Mutational analysis of a minibinder against an FCP1 homology domain-containing protein

The target is an FCP1 homology domain-containing protein from Bacillota.

Target sequence: MIKGIIFDVDGTLLNSMPVWENLGELYLRAQGKSAEKGLRDILYTMGVRQGAAYLKTQYGLDQTIEEVIEGLNREVRGFYEKKVPLKEGVREYLERFRELSLPMMLATSGDKTNVRAALSRLGILSWFEGILTCLEMGTDKNHPDVFLAAALQMDLDPSEILVFEDALYAIQTAKRAGFRTVAVYDKANDRDLAKIWKLAEIYLPEYTEFDIFWRRISRLS

Starting binder sequence: MEAKVEVWTKPDGGKKVIVYVLLGDNLVYVTDFREEPIVLGDPTPEELERLLALARRLFEEARR

This is the structural model for those sequences.
């Protein structure tokens, strides 16, 4: 029987993946520059410092690489503070879990300050018993640490917890650690869609029809 | 192509049906609580036709 919920944030609760995919273009636009065609694909294969160096060199930016990185972070911060929406239907699901008195925790690879700012603006920060971040724990979601820490904090076994995730590797990790898994569609994961659909115990194309979803959960054995 | 069919009995004894059909990294989702199929991924027109054809056939069979 499910007694608790762990949610990923970006791509699962928040419709935030477009900003991450277009961050270079957004920053350049703020600098009065026009992004070249295909910039997203060019930056996709780069780390943050490499991408900042590319932007500086390719677009003749006066900022240092460190200043470009800080500017990119500022664009992201502003998006979370002011704009990022919940994915459609998320609020209704969260309200239904609250009605069932199910504790909810967040487990994220993202920045805690950004997540808190977004959820506070959206009026739902207090609905979660805590936020655990991979950064604070010195880990990533190829390892189950963040999920297991949330389970420990809730005083529940992994088998009593639903983990909501959008990314293949995180779903794999949660499943291997004994959690029940719900995969949520996000366009950013289109390249892994088949693998995610086959792997997850429940696949949610959208956050609709909570009563049907809850019956699907009850059929898990 | 791969498919999954889920059937629930409604409180009034009727059925609710969900059909998923997968082709490559494209998924079609057909259910009796929506009028329009949901299409995920980026299928070509030909891929979409094949996905919808199977999904609609499985949906009708499950509702019989």
């Amino acid at each position: 029987m499910i007694k608790g919920i762990i949610f990923d944030v970006d791509g699962t609760l928040l419709n935030s993946m477009p900003v991450w995919e277009n961050l270079g273009e957004l920053y350049l636009r703020a600098q009065g520059k026009s992004a070249e065609k295909g910039l997203r694909d060019i930056l996709y294969t780069m780390g943050v410092r490499q991408g900042a160096a590319y932007l500086k060199t390719q677009y003749g930016l006066d900022q240092t690489i460190e200043e470009v990185i800080e500017g990119l972070n500022r664009e992201v911060r502003g998006f979370y503070e002011k704009k990022v929406p919940l994915k459609e239907g998320v609020r209704e699901y969260l309200e239904r879990f609250r009605e069932l008195s199910l504790p909810m925790m967040l487990a994220t690879s993202g920045d805690k300050t950004n997540v808190r700012a977004a959820l506070s603006r959206l009026g739902i920060l207090s609905w979660f018993e805590g936020i655990l971040t991979c950064l604070e724990m010195g880990t990533d979601k190829n390892h189950p640490d963040v999920f297991l820490a949330a389970a420990l904090q809730m005083d529940l076994d992994p088998s009593e917890i639903l983990v909501f995730e959008d990314a293949l590797y995180a779903i794999q990790t949660a499943k291997r650690a004994g959690f029940r898994t719900v995969a949520v569609y996000d366009k950013a994961n289109d390249r892994d869609l088949a693998k995610i659909w086959k792997l997850a115990e429940i696949y949610l194309p959208e956050y609709t029809e909570f009563d049907i979803f809850w019956r699907r959960i009850s059929r898990l054995s | 192509m791969e498919a999954k069919v889920e059937v629930w009995t409604k409180p009034d004894g009727g059925k609710k049906v969900i059909v998923y059909v997968l082709l490559g990294d494209n998924l079609v989702y057909v259910t009796d609580f929506r009028e329009e199929p949901i299409v995920l991924g980026d299928p070509t027109p030909e891929e979409l036709e094949r996905l919808l054809a199977l999904a609609r056939r499985l949906f009708e069979e499950a509702r019989r």

All structures and binding changes described here are computational predictions, not laboratory measurements.

1. Lys16Asp reverses the charge of a residue on the binder's second strand that only grazes target Ile212. Predicted affinity is much higher, and the variant becomes the current lead. Asp16 rests against Ile212 and forms a salt bridge with target Arg215. That arginine also gains a hydrogen bond to the backbone of binder Thr9, while binder Tyr20 loses contact with target Pro205. The likely benefit is electrostatic: a carboxylate attracts an arginine that lysine would repel, and may hold it in place for the backbone bond.

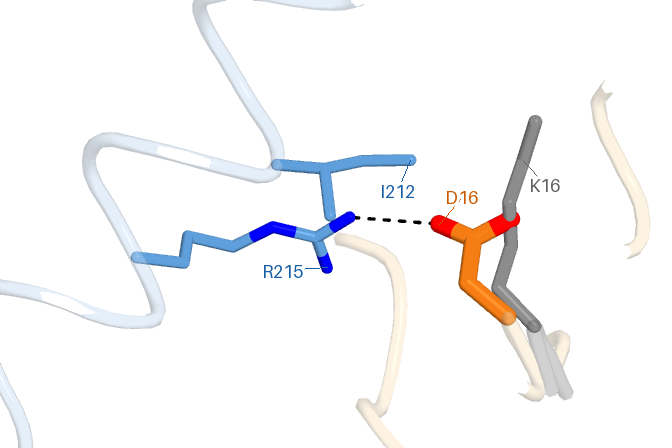
Lys16Asp beside target Ile212 and Arg215, with the old side chain in gray, the new one in orange and target residues in blue. The close-ups each come from a single predicted structure, whose polar contacts are dashed; the description keeps to bonds found in a majority of the models.

2. Trp8Leu shrinks a side chain on the binder's first strand that lies against Arg215, Arg216 and Arg219 of a target helix. The variant has higher predicted affinity and takes over as the current lead. Leu8 keeps the contacts with Arg216 and Arg219, binder Ile18 now meets Arg216, and binder Tyr20 regains target Pro205. Leucine may cover the aliphatic stems of the arginines while letting neighboring residues settle closer than the bulky indole allows.

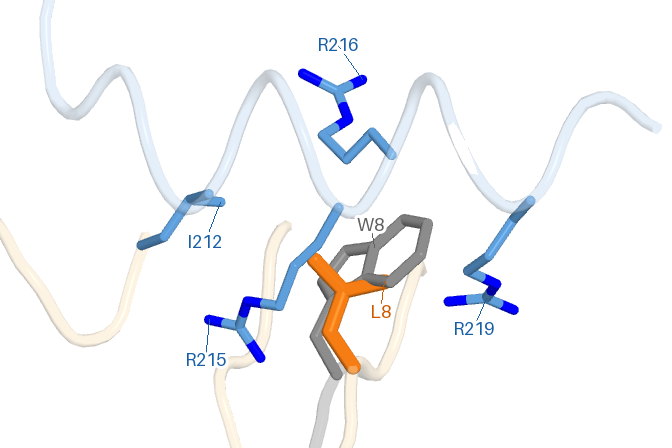
Trp8Leu with target Ile212, Arg215, Arg216 and Arg219.

3. On the binder's third strand, Tyr29Thr removes an aromatic ring that contacts target Pro205. Predicted affinity is about the same, and the current lead keeps tyrosine. Thr29 still reaches the proline, suggesting that a small residue well suited to a strand can stand in for the ring.

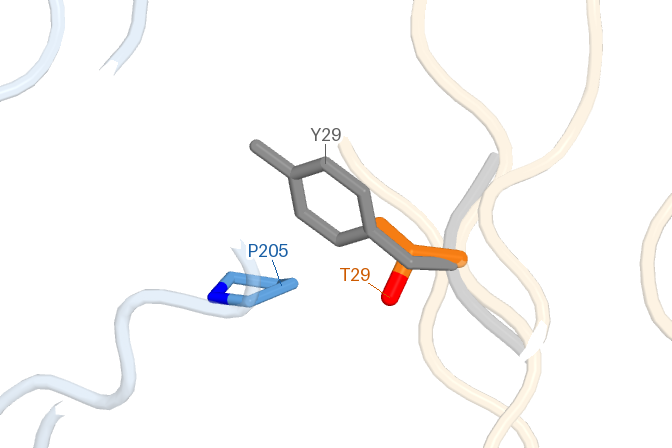
Tyr29Thr next to target Pro205.

4. Glu6Gln neutralizes a first-strand binder residue that lies along target Arg216 and forms a salt bridge with it. The result is a much lower predicted affinity, so Glu6 stays. Gln6 still touches the arginine and makes a hydrogen bond to it. Because the two side chains are nearly identical in shape, the missing negative charge is the probable cause.

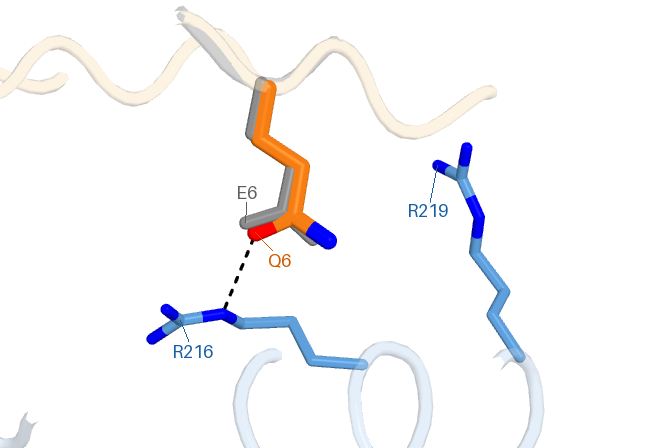
Glu6Gln with target Arg216 and Arg219.

5. Ile38Arg puts a long, charged side chain on the binder's fourth strand, where isoleucine contacts target Pro205 and Glu206. Predicted affinity is essentially unchanged, and the mutation is not carried forward. Arg38 only brushes target Tyr185, Pro205 and Glu206, forming no salt bridge. Binder Tyr29 picks up a contact with Glu206, which may offset the looser packing.

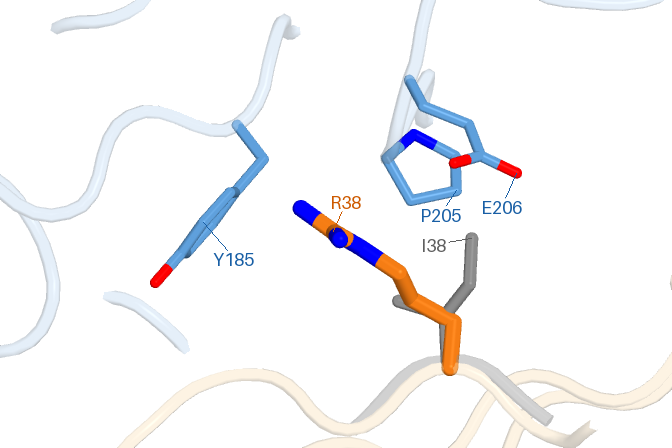
Ile38Arg near target Tyr185, Pro205 and Glu206.

6. Glu6Asp shortens the binder's acidic partner for target Arg216 by one methylene group. This leaves predicted affinity about level, and the current lead is retained. Asp6 gives up the packing against Arg216 but forms salt bridges with both it and target Arg219, while binder Leu8 gains contact with target Arg215. Taken with the glutamine variant, this suggests that charge matters more than length at this position.

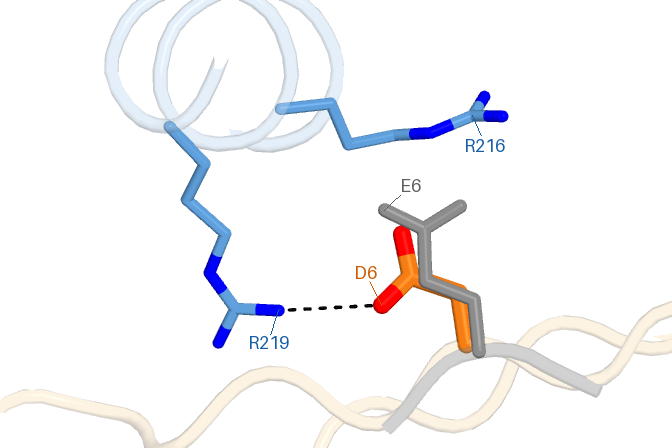
Glu6Asp with target Arg216 and Arg219.

7. Lys10Leu makes a first-strand binder residue hydrophobic at a site where lysine has only marginal contact with target Arg215. Predicted affinity is lower, and the mutation is dropped. Leu10 is just as peripheral to the arginine, so the contacts do not explain the loss.

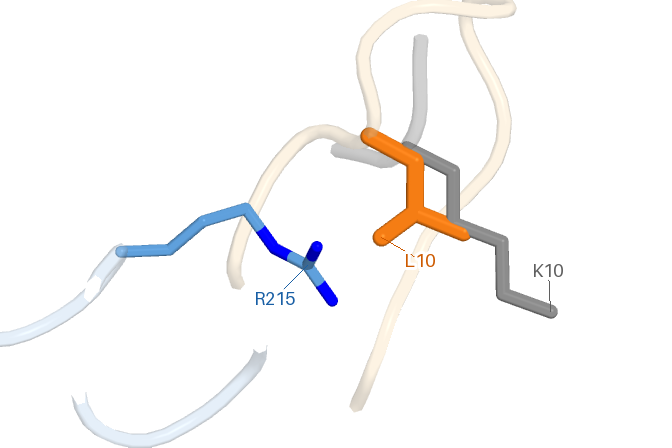
Lys10Leu beside target Arg215.

8. Asp32Thr removes a negative charge from a binder loop position that has no consistent contact with the target. Predicted affinity is higher, and the mutation joins Lys16Asp and Trp8Leu in the current lead. Thr32 makes no lasting contact either, so the effect is presumably indirect. It might influence the shape of the loop that presents binder Phe33 and Arg34 to the target, but the contacts offer no evidence for this.

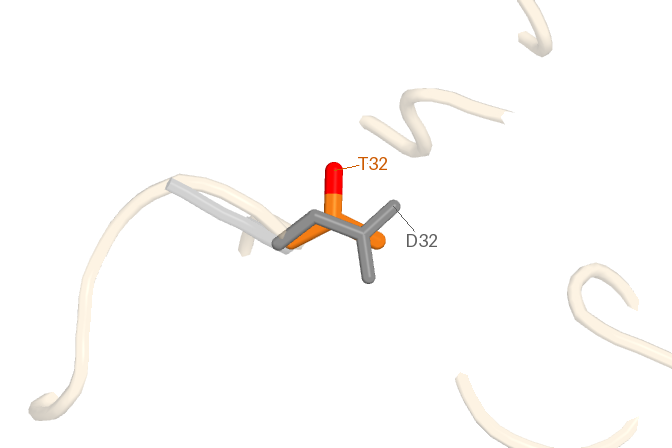
Asp32Thr, with no target residue near enough to be drawn.

9. Leu40Val trims a residue on the binder's fourth strand that sits against target Tyr185, Tyr203 and Pro205. The variant is much lower in predicted affinity and is set aside. Val40 keeps Tyr185 and touches target Leu193, but no longer reaches Tyr203 or Pro205. Packing is also lost between binder Leu27 and Leu193, and between binder Arg34 and target Glu206. Leucine's extra reach appears necessary to fill this hydrophobic patch and keep nearby contacts aligned.

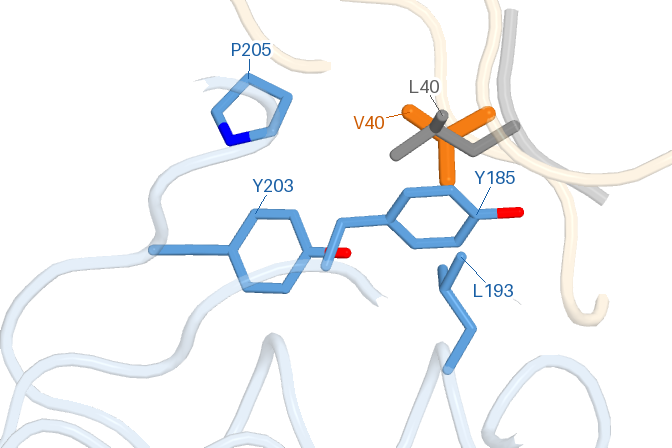
Leu40Val among target Tyr185, Leu193, Tyr203 and Pro205.

10. Tyr20Phe deletes a hydroxyl group on the binder's second strand. The tyrosine contacts target Trp197, Tyr203 and Pro205, and makes hydrogen bonds to the Tyr203 backbone and to target Arg216. Predicted affinity hardly moves, and the current lead keeps Tyr20. Phe20 preserves the ring contacts without the hydrogen bonds, and binder Glu6 loses its packing against Arg216. The ring probably supplies most of the benefit, since interfacial hydrogen bonds often do little more than replace bonds to water.

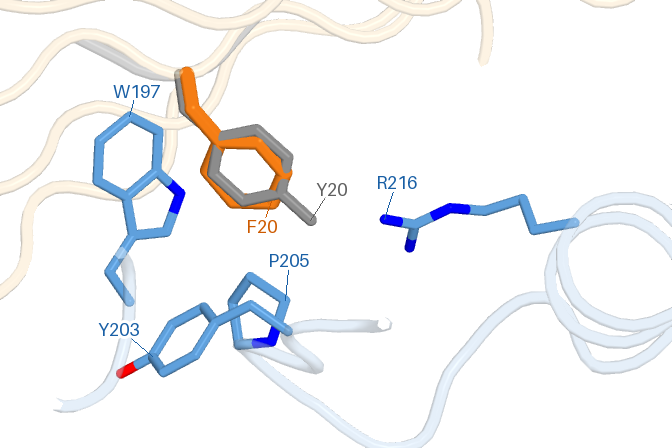
Tyr20Phe with target Trp197, Tyr203, Pro205 and Arg216.

11. Tyr29Leu exchanges the binder ring that rests on target Pro205 for an aliphatic side chain. Predicted affinity is much lower, and the variant is not adopted. No reliable binding geometry emerges, so contacts cannot be assigned to Leu29. Since the smaller threonine is tolerated, lost bulk alone is an unlikely cause; leucine's shape or weaker preference for strands may be responsible.

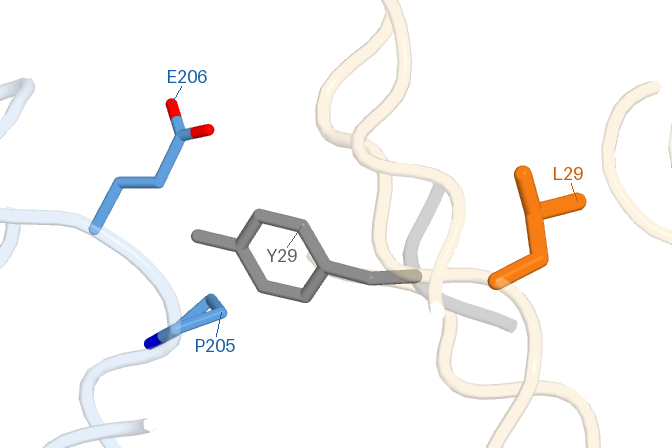
Tyr29Leu near target Pro205 and Glu206.

12. Tyr29Val places a small hydrophobic residue at the same binder position, again removing the ring from target Pro205. Predicted affinity is comparable to that of the current lead, which stays in place. Val29 maintains the proline contact, although binder Tyr20 loses its own. Valine and threonine both branch at the β-carbon and, like tyrosine, favor strands, which may be why either is accepted.

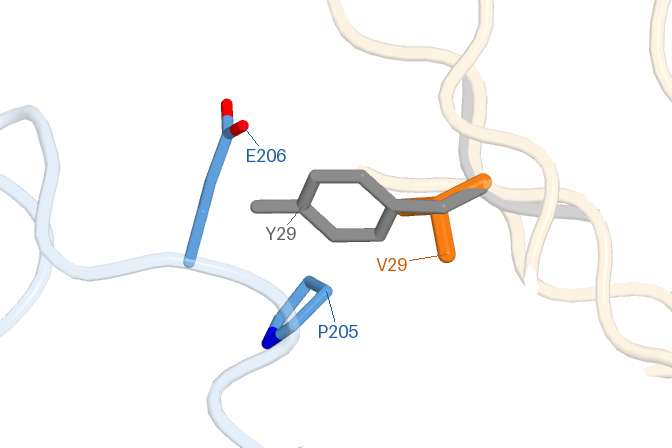
Tyr29Val near target Pro205 and Glu206.

13. Tyr29Met substitutes a flexible, unbranched side chain for the binder tyrosine facing target Pro205. Much lower predicted affinity follows, and tyrosine is retained. As with leucine, the modelled complex is too uncertain for its contacts to be interpreted. The substitutions at this site together suggest that support for the strand counts for more than hydrophobicity alone.

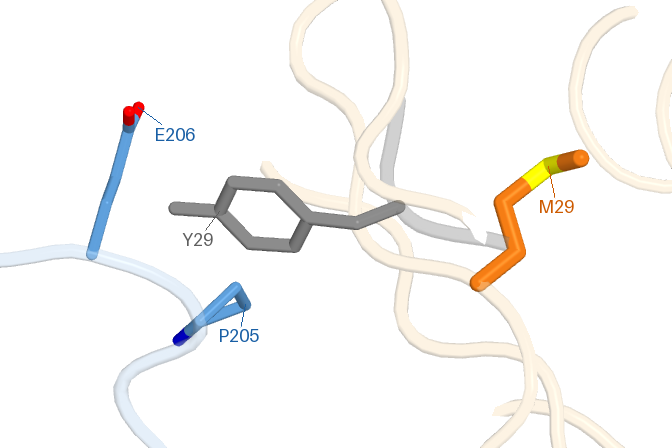
Tyr29Met superimposed on the pose of the current lead, with target Pro205 and Glu206.

14. Ala3Met enlarges a residue on the binder's first strand that makes only glancing contact with target Trp197. Predicted affinity is far lower, so Ala3 remains. The binder can no longer be placed on the target with confidence, leaving no contacts to account for the result. One possibility is that the longer side chain crowds its neighbors and disturbs the binder's fold.

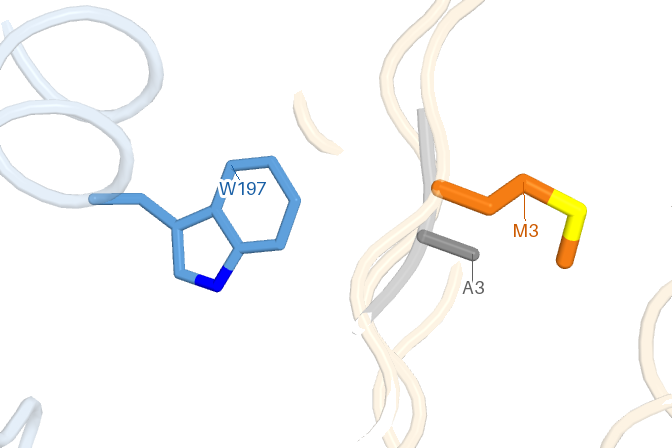
Ala3Met beside target Trp197.

15. Leu8Asp introduces an acid where the binder's leucine lies against target Arg216 and Arg219. The mutation gives a lower predicted affinity and is not kept. Asp8 does form salt bridges with target Arg215 and Arg219, but the backbone hydrogen bonds from binder Val7 to Arg219 and from binder Thr9 to Arg215 disappear, as does the packing of binder Glu6 on Arg216. The new charge seems to draw the arginines out of an arrangement worth more than the added salt bridges.

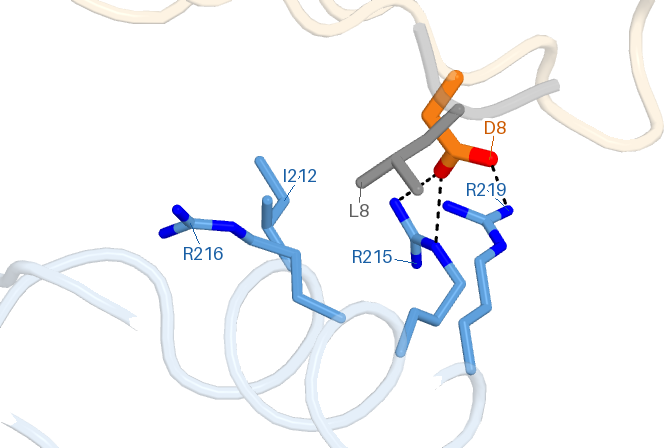
Leu8Asp with target Ile212, Arg215, Arg216 and Arg219.

16. Leu22Lys adds a positive charge to the binder's second strand, at a residue that nestles against Ala194 and Trp197 of a target helix. Predicted affinity is much lower, and the current lead is unchanged. Lys22 touches the same residues and binder Leu40 gains contact with target Leu193, but binder Asp25 loses its hydrogen bonds to the backbone of Leu193 and Ala194. A likely cost is the partial removal of water from a charged group on a nonpolar surface, close to the like charge of target Lys198.

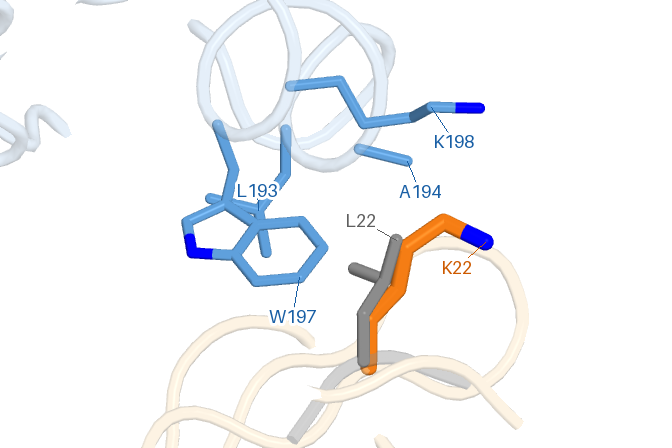
Leu22Lys with target Leu193, Ala194, Trp197 and Lys198.

17. Leu22Arg brings a guanidinium group to the same binder site, in place of the leucine covering target Ala194 and Trp197. Here too predicted affinity is much lower, and Leu22 is kept. Arg22 retains these contacts, and binder Glu2 gains packing against target Lys198. The hydrogen bonds of binder Asp25 survive this time, so their loss cannot explain both variants. The shared problem is more plausibly a long, positively charged side chain in a site suited to a compact hydrophobic one.

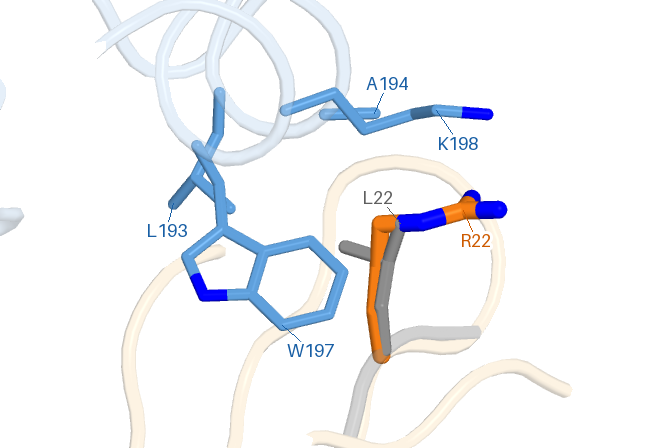
Leu22Arg with target Leu193, Ala194, Trp197 and Lys198.

18. Asp25Glu lengthens a binder loop residue that makes hydrogen bonds to the backbone of target Leu193 and Ala194, at the start of a helix. Predicted affinity is lower, and aspartate stays. Glu25 bonds to the same residues, so the contacts alone do not reveal the cause. Either carboxylate can cap the exposed amide groups of a helix, but glutamate may do so with more strain or a greater loss of flexibility.

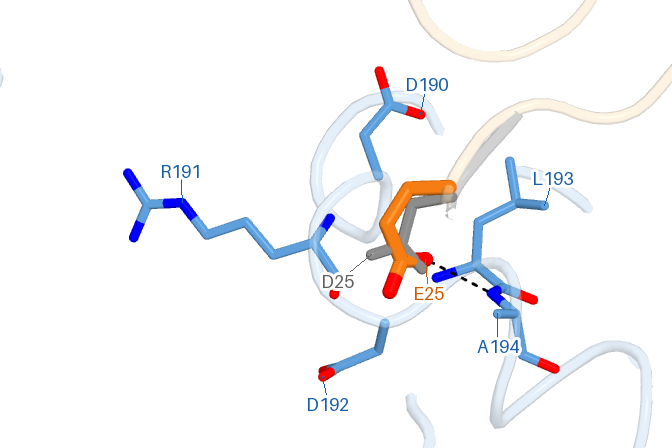
Asp25Glu alongside target Asp190, Arg191, Asp192, Leu193 and Ala194.

The best design of the series is variant 8, which combines Lys16Asp, Trp8Leu and Asp32Thr. Its predicted affinity is much higher than that of the starting binder, and its interface is modelled with confidence.

Final binder sequence: MEAKVEVLTKPDGGKDVIVYVLLGDNLVYVTTFREEPIVLGDPTPEELERLLALARRLFEEARR

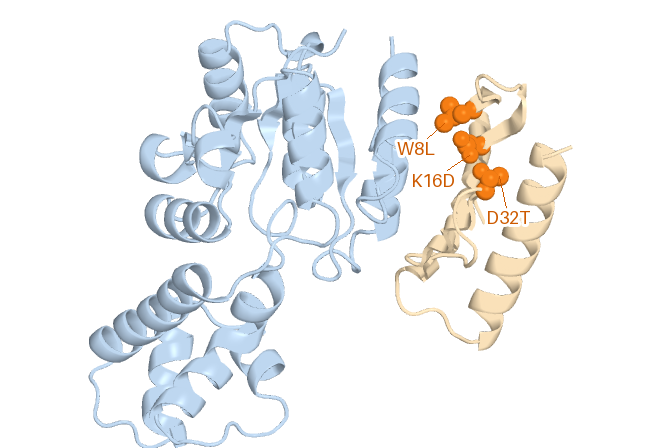
The whole final complex, with the target in pale blue, the binder in pale orange and the side chains that differ from the start as orange spheres.

The predictions favor a binder that meets the target's Arg215, Arg216 and Arg219 with a mixture of acidic and nonpolar side chains. Binder position 16 does much better with aspartate than lysine, and position 6 accepts glutamate or aspartate but not neutral glutamine. At position 8, leucine is preferred to both tryptophan and aspartate. It lies against the arginines together with binder Ile18, while the backbone of binder Val7 and Thr9 provides hydrogen bonds.

Across the target surface formed by Tyr185, Leu193, Ala194, Trp197, Tyr203 and Pro205, the predictions favor hydrophobic packing. On the binder this means an aromatic ring at position 20, with or without its hydroxyl, leucines at 22 and 40, and a strand-favoring tyrosine, threonine or valine at 29. Aspartate is the preferred helix cap at position 25, while position 38 tolerates isoleucine or arginine. Binder Glu2, Lys4, Leu27, Phe33 and Arg34 complete the modelled interface, but no variant tests them.

The changes predicted to weaken binding most are removing the charge at binder position 6, placing a positive charge at 16 or 22, shortening Leu40, using leucine or methionine at 29, and putting methionine at 3. Residues with little or no target contact also matter, with the predictions favoring lysine over leucine at position 10 and threonine over aspartate at position 32.